Fitting a small binder to a bacterial Mov34/MPN/PAD-1 family protein

How does a small helical protein grip a surface that is greasy in one place and charged in the next? The target here, a bacterial Mov34/MPN/PAD-1 family protein, offered hydrophobic helix faces, arginines, an aspartate and loops with exposed backbone. A binder has to cover the greasy parts without leaving polar groups buried and unpaired.

Target sequence: MIELRITAASRAAIAADAVACYPEEACGFIIERAGNEEVVRVTNVQNQRHAADPKRRDARTAYSMGPEAAPILIGHDRGELTIRAIYHSHPDHDAYFSVEDYKQATVWDEPSYPNAGQLVISVRSGAVRAIKAFAWNAASREFAEITLTVE

Starting binder, 89 residues: RFYKRFKTKKEAAAELLRLAKKFHKSNNDEEKKEIYEEMREVLKQVMRFLFGDDDADDLVDDIRKDDDPDNQRRLLKLARYFLNLAEVR

The two are predicted to dock like this:
Amino acid sequence: MIELRITAASRAAIAADAVACYPEEACGFIIERAGNEEVVRVTNVQNQRHAADPKRRDARTAYSMGPEAAPILIGHDRGELTIRAIYHSHPDHDAYFSVEDYKQATVWDEPSYPNAGQLVISVRSGAVRAIKAFAWNAASREFAEITLTVE
Amino acid sequence: RFYKRFKTKKEAAAELLRLAKKFHKSNNDEEKKEIYEEMREVLKQVMRFLFGDDDADDLVDDIRKDDDPDNQRRLLKLARYFLNLAEVR
């Protein structure tokens, strides 16, 4: 994948979610189902995981997807929907694909969604500063920045 | 053959994690096939604890039996997601 195309409505929805969750990370999906693009917002349950083990990051610097993700993951595996992108936000940091983002996007160095885009939304002082797209490159075995096109 | 029914979510999640680690470390294709099937069954129990029997039945039936590389990746992805969710629900 060298380009991710999303609608203006989807870009607006994920930007709004990132602002609403600030100063915590937002997360969710952009999916295609029955020929329609949808944004699915997911609760970030990272603070609950941090409470269970304080050595973990909290929701200001990490995300963990809550129960809204289950039907999306299963529907994707059934072929009932396509996960076009997985998004999350970086409160008070730039839009880059970090080591922690790599760990989140893989299980033992195998990408969980090798055909989906990864969208990172930079939010500073409650405002979106940048949105960047990344995709798995199977040849180099890394996530590389790709072109994001809003239509 | 029937797989052990766990009494608690915590016990099922602990077994799922143990099986996932065993799967990753295995270099034996026959052993990996057996572990894959065990993981499928334990993951179904974790899903039932999280969503209740009625809500989970639609989700559970689609975990594929074939252990080809794509299904292995899908199973491990689902296992990590549901293990993380089980910790907080």

All the structures and outcomes here were computed, and none was measured. In each round, a script made swaps in the incumbent, the best binder so far, and the variant was compared with it.

Round 1 made K77R and N84D in the binder's fourth helix. Lys77 formed a salt bridge with target Asp77, and Asn84 hydrogen-bonded to target Arg49. Predicted affinity rose, and the variant became the incumbent. Arg77 kept the bridge and added a hydrogen bond to the backbone of target Ser112, which binder Arg73 gave up, while Asp84 formed a salt bridge with Arg49. Either the arginine's broader hydrogen-bonding tip or the new charge pair could explain the gain.

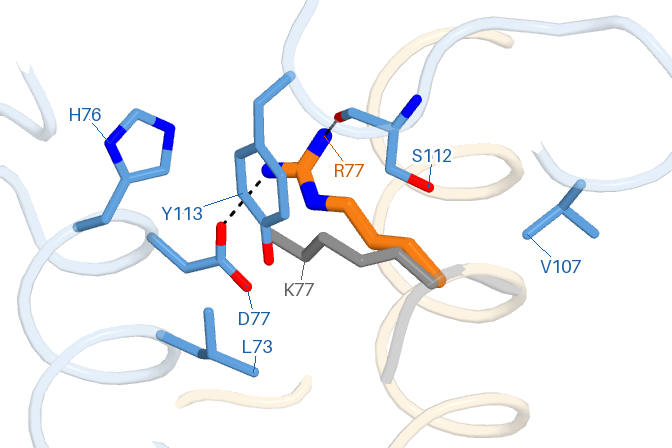
K77R near target Asp77, Ser112 and Tyr113, with the old side chain gray, the new one orange and target residues blue. Each close-up shows one of several predicted models, with close polar atoms joined by dashes; the text counts only contacts that most of the models share.

Round 2 combined R64K, R80K, Y81S and V88H. Arg64 bonded to the backbone of target Asp77, and Arg80 to that of target Lys103 and Thr106. Tyr81 lay against target Met65, Ala69, Ala70 and Leu73, and Val88 against target Val45, Gln48 and Arg49. Predicted affinity fell steeply, and the binder could not be placed reliably. Losing the well-surrounded tyrosine ring was a plausible cause, though not an isolated one.

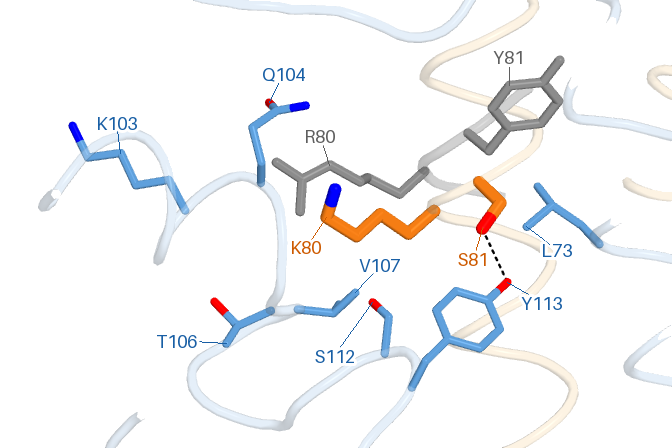
R80K and Y81S with target Leu73, Lys103, Thr106 and Tyr113.

Round 3 tried L76P, R77K, R80G and F82M. Leu76 grazed target Val107 and Trp108, the arginines held target Asp77 and loop backbone, and Phe82 covered target Ala70. The set was predicted to diminish binding greatly. Lys77 made no salt bridge, Gly80 had no lasting contact, and Met82 hardly reached Ala70. Proline and glycine may also have destabilized the helix.

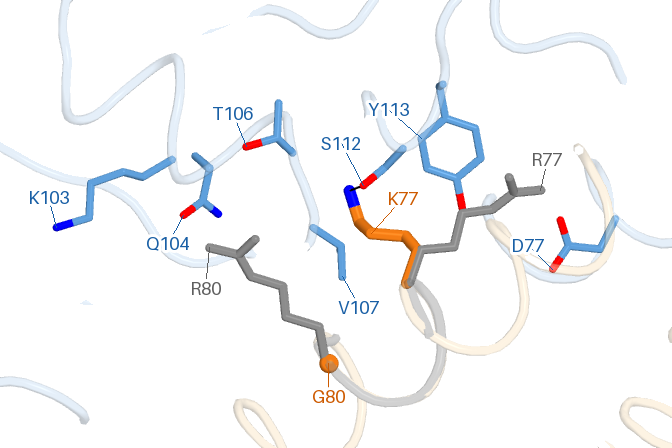
R77K and R80G with target Asp77, Lys103, Thr106 and Ser112.

In round 4 came K21Y, R64L, Y81D and E87D. Lys21 brushed target Trp108, Arg64 bonded to target backbone, Tyr81 covered the hydrophobic patch around target Leu73, and Glu87 paired with target Arg49 and Arg56. Predicted affinity dropped sharply. The binder shifted, and although Tyr21 met Trp108, Leu64 lost contact and the shorter Asp87 made neither salt bridge. Asp81 bonded to target Tyr113 but kept only Leu73 of the patch, probably a poor place for a charge.

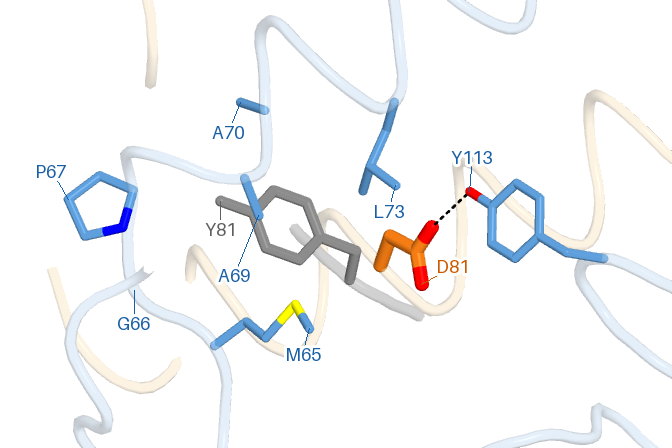
Y81D with target Met65, Ala69, Ala70, Leu73 and Tyr113.

Round 5 brought R77K, L78V, R80H and R89M. The arginines at 77 and 80 held target Asp77 and loop backbone, Leu78 touched target Ile74, and Arg89 rested on target Pro67. A large fall in predicted affinity followed. Met89 still met Pro67, but Val78 fell short of Ile74, and Lys77 and His80 made only nonpolar contacts. The shorter side chains seemed to miss their partners.

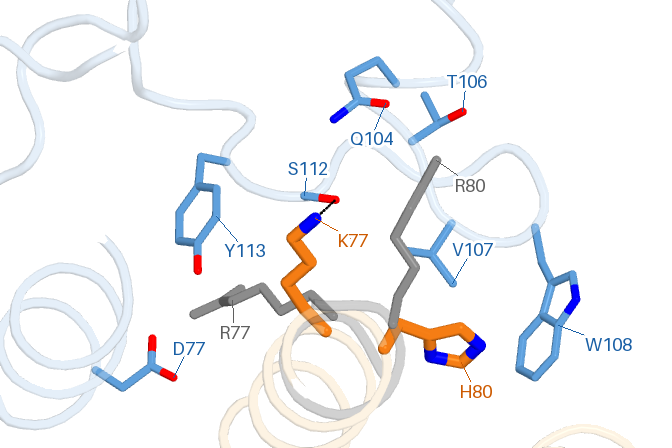
R77K and R80H with target Asp77, Val107, Trp108 and Ser112.

Round 6 made L59Q, R77K, R80M and D84E. Leu59 touched target Ile74, the arginines bonded to the target's loop backbone, and Asp84 paired with target Arg49. These swaps were predicted to diminish binding severely. Gln59 and Glu84 preserved the old contacts, whereas Lys77 again lost its polar links. Met80 lay against target Val107 but had no side-chain donor for the backbone carbonyls, a likely part of the cost.

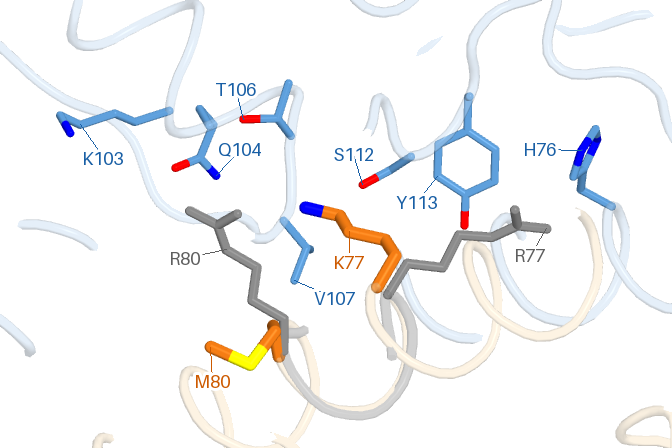
R77K and R80M with target Lys103, Thr106, Val107 and Ser112.

Round 7 paired L59M with L76A, changing one leucine that sat against target Ile74 and another that skimmed target Val107 and Trp108. Predicted affinity fell a long way. Met59 still touched Ile74, Ala76 grazed Trp108, and binder Arg64 lost its backbone bond. These modest changes did not explain so large a drop.

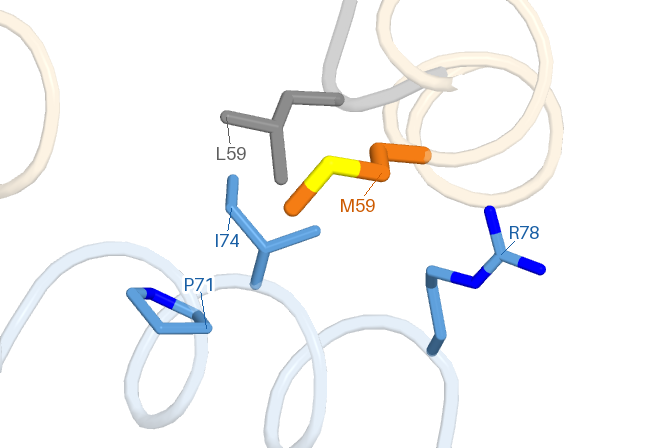
L59M with target Pro71, Ile74 and Arg78.

Round 8 tested D62W and R74P. Asp62 lay against target Arg78, and Arg74 against target Asp77. The pair was predicted to diminish binding. Trp62 spread across target Ile74, Asp77 and Arg78, but Pro74 made little contact, and binder Arg64 and Leu78 lost their partners. Proline may have disturbed the fourth helix enough to outweigh the added coverage.

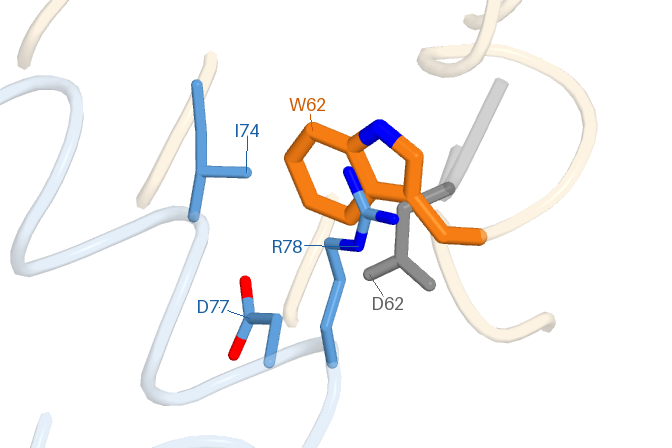
D62W with target Ile74, Asp77 and Arg78.

Round 9 introduced K21R, R74H, R77E and Y81I. Lys21 brushed target Trp108, both arginines met target Asp77, and Tyr81 filled the hydrophobic patch. Predicted affinity plunged, and no dependable bound arrangement emerged. Glu77 would probably repel the target's aspartate, and isoleucine could supply neither the tyrosine's flat ring nor its hydroxyl.

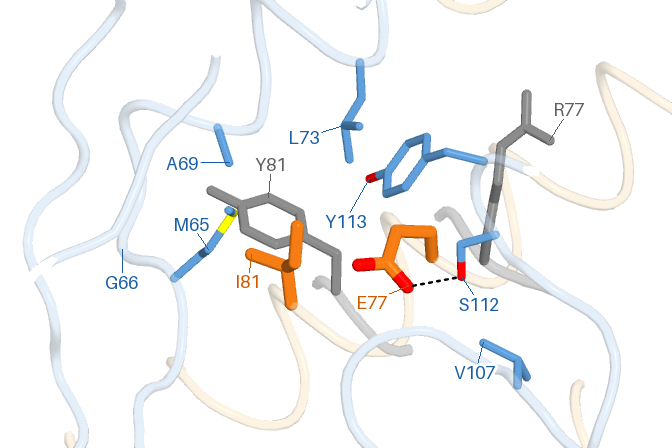
R77E and Y81I with target Met65, Leu73, Ser112 and Tyr113.

Round 10 revisited L59M, now with R89D. Leu59 touched target Ile74, and Arg89 touched target Pro67. Predicted affinity held about level, so the incumbent stayed. Met59 reached target Ala70 as well as Ile74, Asp89 lost contact, and binder Arg64 again lost its bond. With methionine tolerated here, L76A became the likelier source of the drop in round 7.

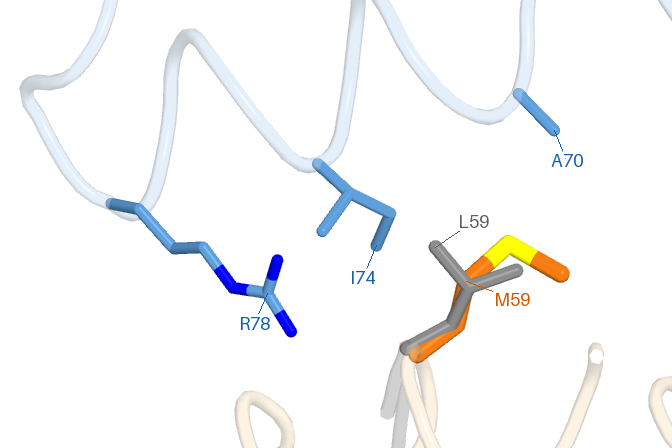
L59M with target Ala70, Ile74 and Arg78.

Round 11 combined K21V, L59M, D62V and R74K. Lys21 skimmed target Trp108, while Leu59, Asp62 and Arg74 touched target Ile74, Arg78 and Asp77, respectively. The combination was predicted to boost binding, and all four swaps entered the new incumbent. Val21 settled against Trp108, Met59 stayed on Ile74, and Val62 covered Ile74, Asp77 and Arg78. Lys74 kept only slight contact, and binder Arg64 lost its bond. Better nonpolar coverage probably helped, as valine can lie against even the carbon stems of charged residues.

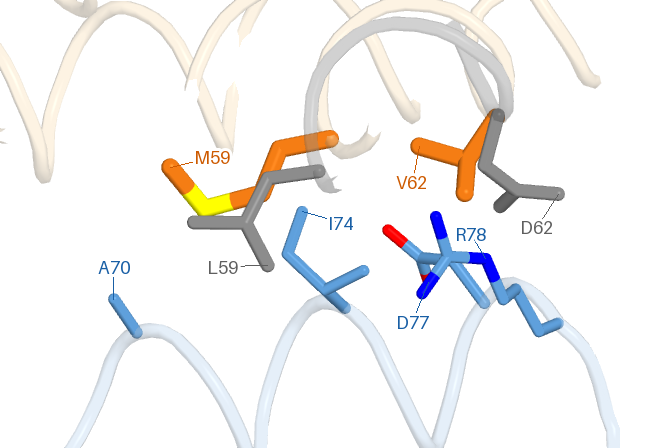
D62V and L59M with target Ala70, Ile74, Asp77 and Arg78.

Round 12 made K22E and R80K. Lys22 had no regular target partner, while Arg80 bonded to the backbone of target Lys103 and Thr106. Predicted affinity was essentially unchanged, and neither swap was kept. Glu22 stayed clear of the target, binder Val21 slipped from target Trp108, and Lys80 bonded to the backbone of Lys103, Gln104 and Thr106. A long, positive donor apparently sufficed, which argued against R80K as the cause of the fall in round 2.

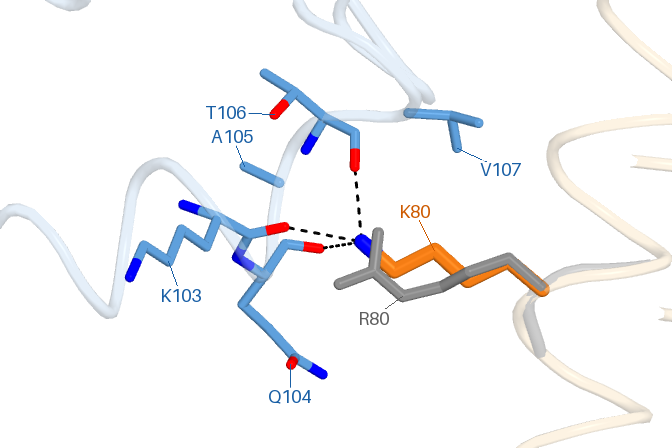
R80K with target Lys103, Gln104, Thr106 and Val107.

Round 13 tried V62I, F82Q, D84A and R89Y. Val62 covered target Ile74, Asp77 and Arg78, Phe82 met target Ala70, Asp84 paired with target Arg49, and Arg89 touched target Pro67. Down went predicted affinity. Ile62 and Tyr89 retained their predecessors' contacts, so the likelier costs were Gln82 leaving Ala70 and Ala84 giving up the salt bridge.

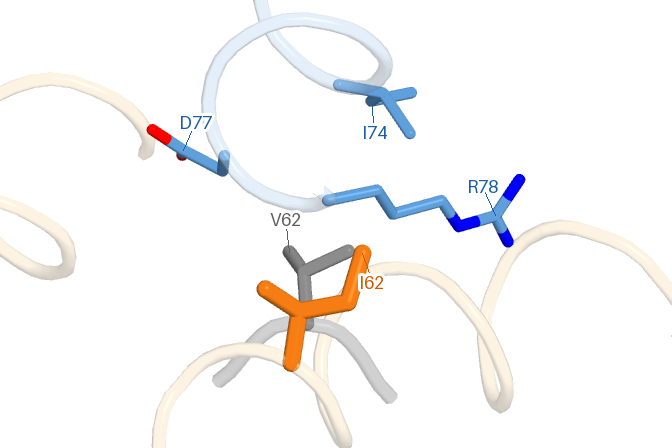
V62I with target Ile74, Asp77 and Arg78.

Round 14 paired H24W with F51A. His24 lay against target Trp108, and Phe51 against target Pro67 and Ala70. The predicted loss of affinity was large. Trp24 kept its partner, but Ala51 no longer reached the target, and binder Val21 and Val62 lost contact with Trp108 and Ile74. Removing the phenyl ring may have left a hollow, though the bulkier tryptophan could also have interfered.

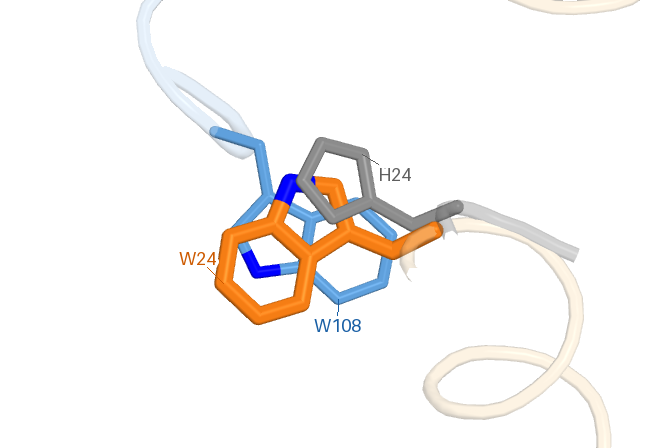
H24W beside target Trp108.

Round 15 made F51R and E87Q, replacing the ring on target Pro67 and Ala70 and the acid paired with target Arg49 and Arg56. Predicted affinity fell. Arg51 touched only Ala70, and Gln87 traded the salt bridges for a hydrogen bond to Arg49. A charged side chain probably suited this nonpolar spot less well than phenylalanine.

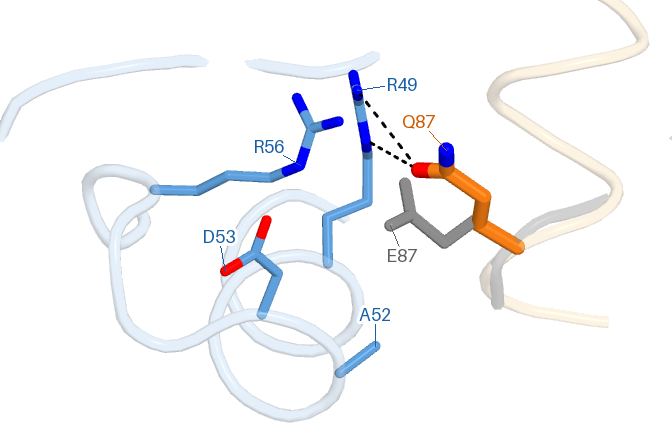
E87Q with target Arg49, Ala52, Asp53 and Arg56.

Round 16 brought V21Y, H24W, Y81S and D84Q. Val21 and His24 flanked target Trp108, Tyr81 filled the hydrophobic patch, and Asp84 paired with target Arg49. Together the swaps were predicted to diminish binding heavily. Trp24 stayed on Trp108, but Tyr21 only grazed it, Ser81 scarcely reached target Leu73, and Gln84 made no salt bridge. The emptied patch was again a likely contributor.

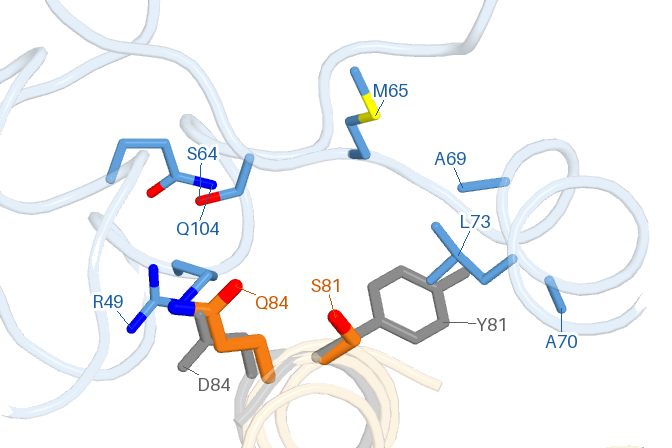
Y81S and D84Q with target Arg49, Met65, Ala70 and Leu73.

Round 17 tested L85F and E87I. Leu85 fitted against target Gly66 and Pro67, and Glu87 paired with target Arg49 and Arg56. Predicted affinity sank far below the incumbent's. Phe85 touched only Pro67, Ile87 found no partner, and binder Val21, Phe51 and Val62 lost contacts. The larger ring may have pried the surfaces apart just as the polar link was removed.

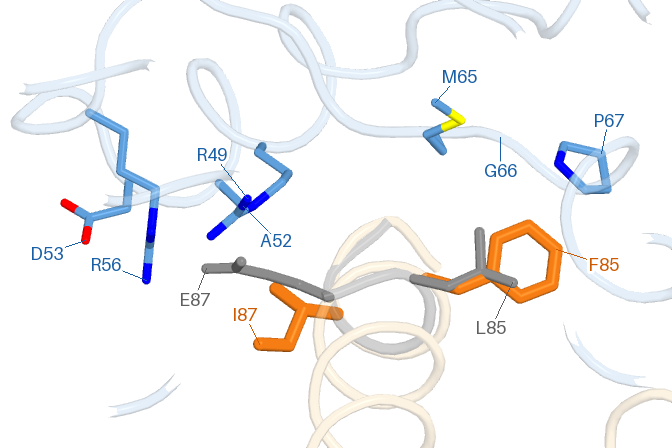
L85F and E87I with target Arg49, Arg56, Gly66 and Pro67.

Round 18 combined V21A, L76K, R80K and E87Q. Val21 touched target Trp108 and Leu76 skimmed it, while Arg80 held the target's loop backbone and Glu87 its arginines. There was no clear change in predicted affinity, and the incumbent remained. Lys76 lay against Trp108 as Ala21 withdrew, Lys80 kept the backbone bonds, and Gln87 hydrogen-bonded to target Arg49. Unless Lys76 masked a cost, glutamine was tolerated, pointing toward F51R in round 15.

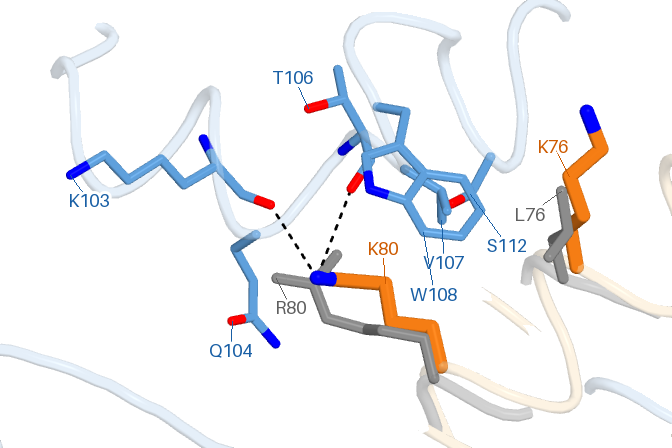
R80K and L76K with target Lys103, Thr106, Val107 and Trp108.

The best design was therefore the one from round 11, carrying K21V, L59M, D62V, R74K, K77R and N84D. Its predicted affinity was far above that of the start, and its interface was modelled with confidence.

Final binder: RFYKRFKTKKEAAAELLRLAVKFHKSNNDEEKKEIYEEMREVLKQVMRFLFGDDDADDMVDVIRKDDDPDNQRKLLRLARYFLDLAEVR

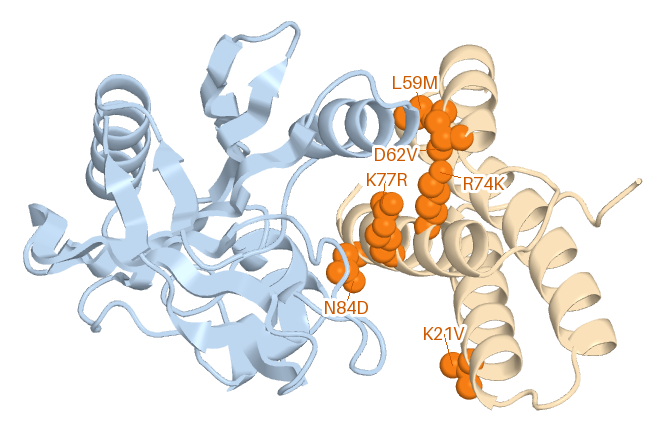
The final complex, with the target pale blue, the binder pale orange and side chains changed from the start as orange spheres.

Although grouped swaps left individual credit uncertain, the predictions favored a hydrophobic center with polar links around it, carried mostly by the binder's fourth helix. Binder Tyr81 covered the target patch from Met65 to Leu73, and every variant lacking it fared far worse. Around it, binder Phe51, Phe82 and Leu85 suited target Gly66, Pro67 and Ala70. Methionine or leucine at binder position 59 and valine at 62 fitted target Ile74, while binder Val21 and His24 met target Trp108.

On the polar side, the predictions favored arginine at binder position 77 for target Asp77 and Ser112, and arginine or lysine at 80 for the backbone from target Lys103 to Thr106. Facing target Arg49 and Arg56, they favored aspartate at binder position 84 and glutamate, or possibly glutamine, at 87. Binder position 76 seemed to need a long side chain, while 22 and 89 looked permissive. The modelled results argued against shrinking the aromatic residues or replacing them with charges, putting an acid opposite target Asp77, and introducing proline or glycine into the fourth helix.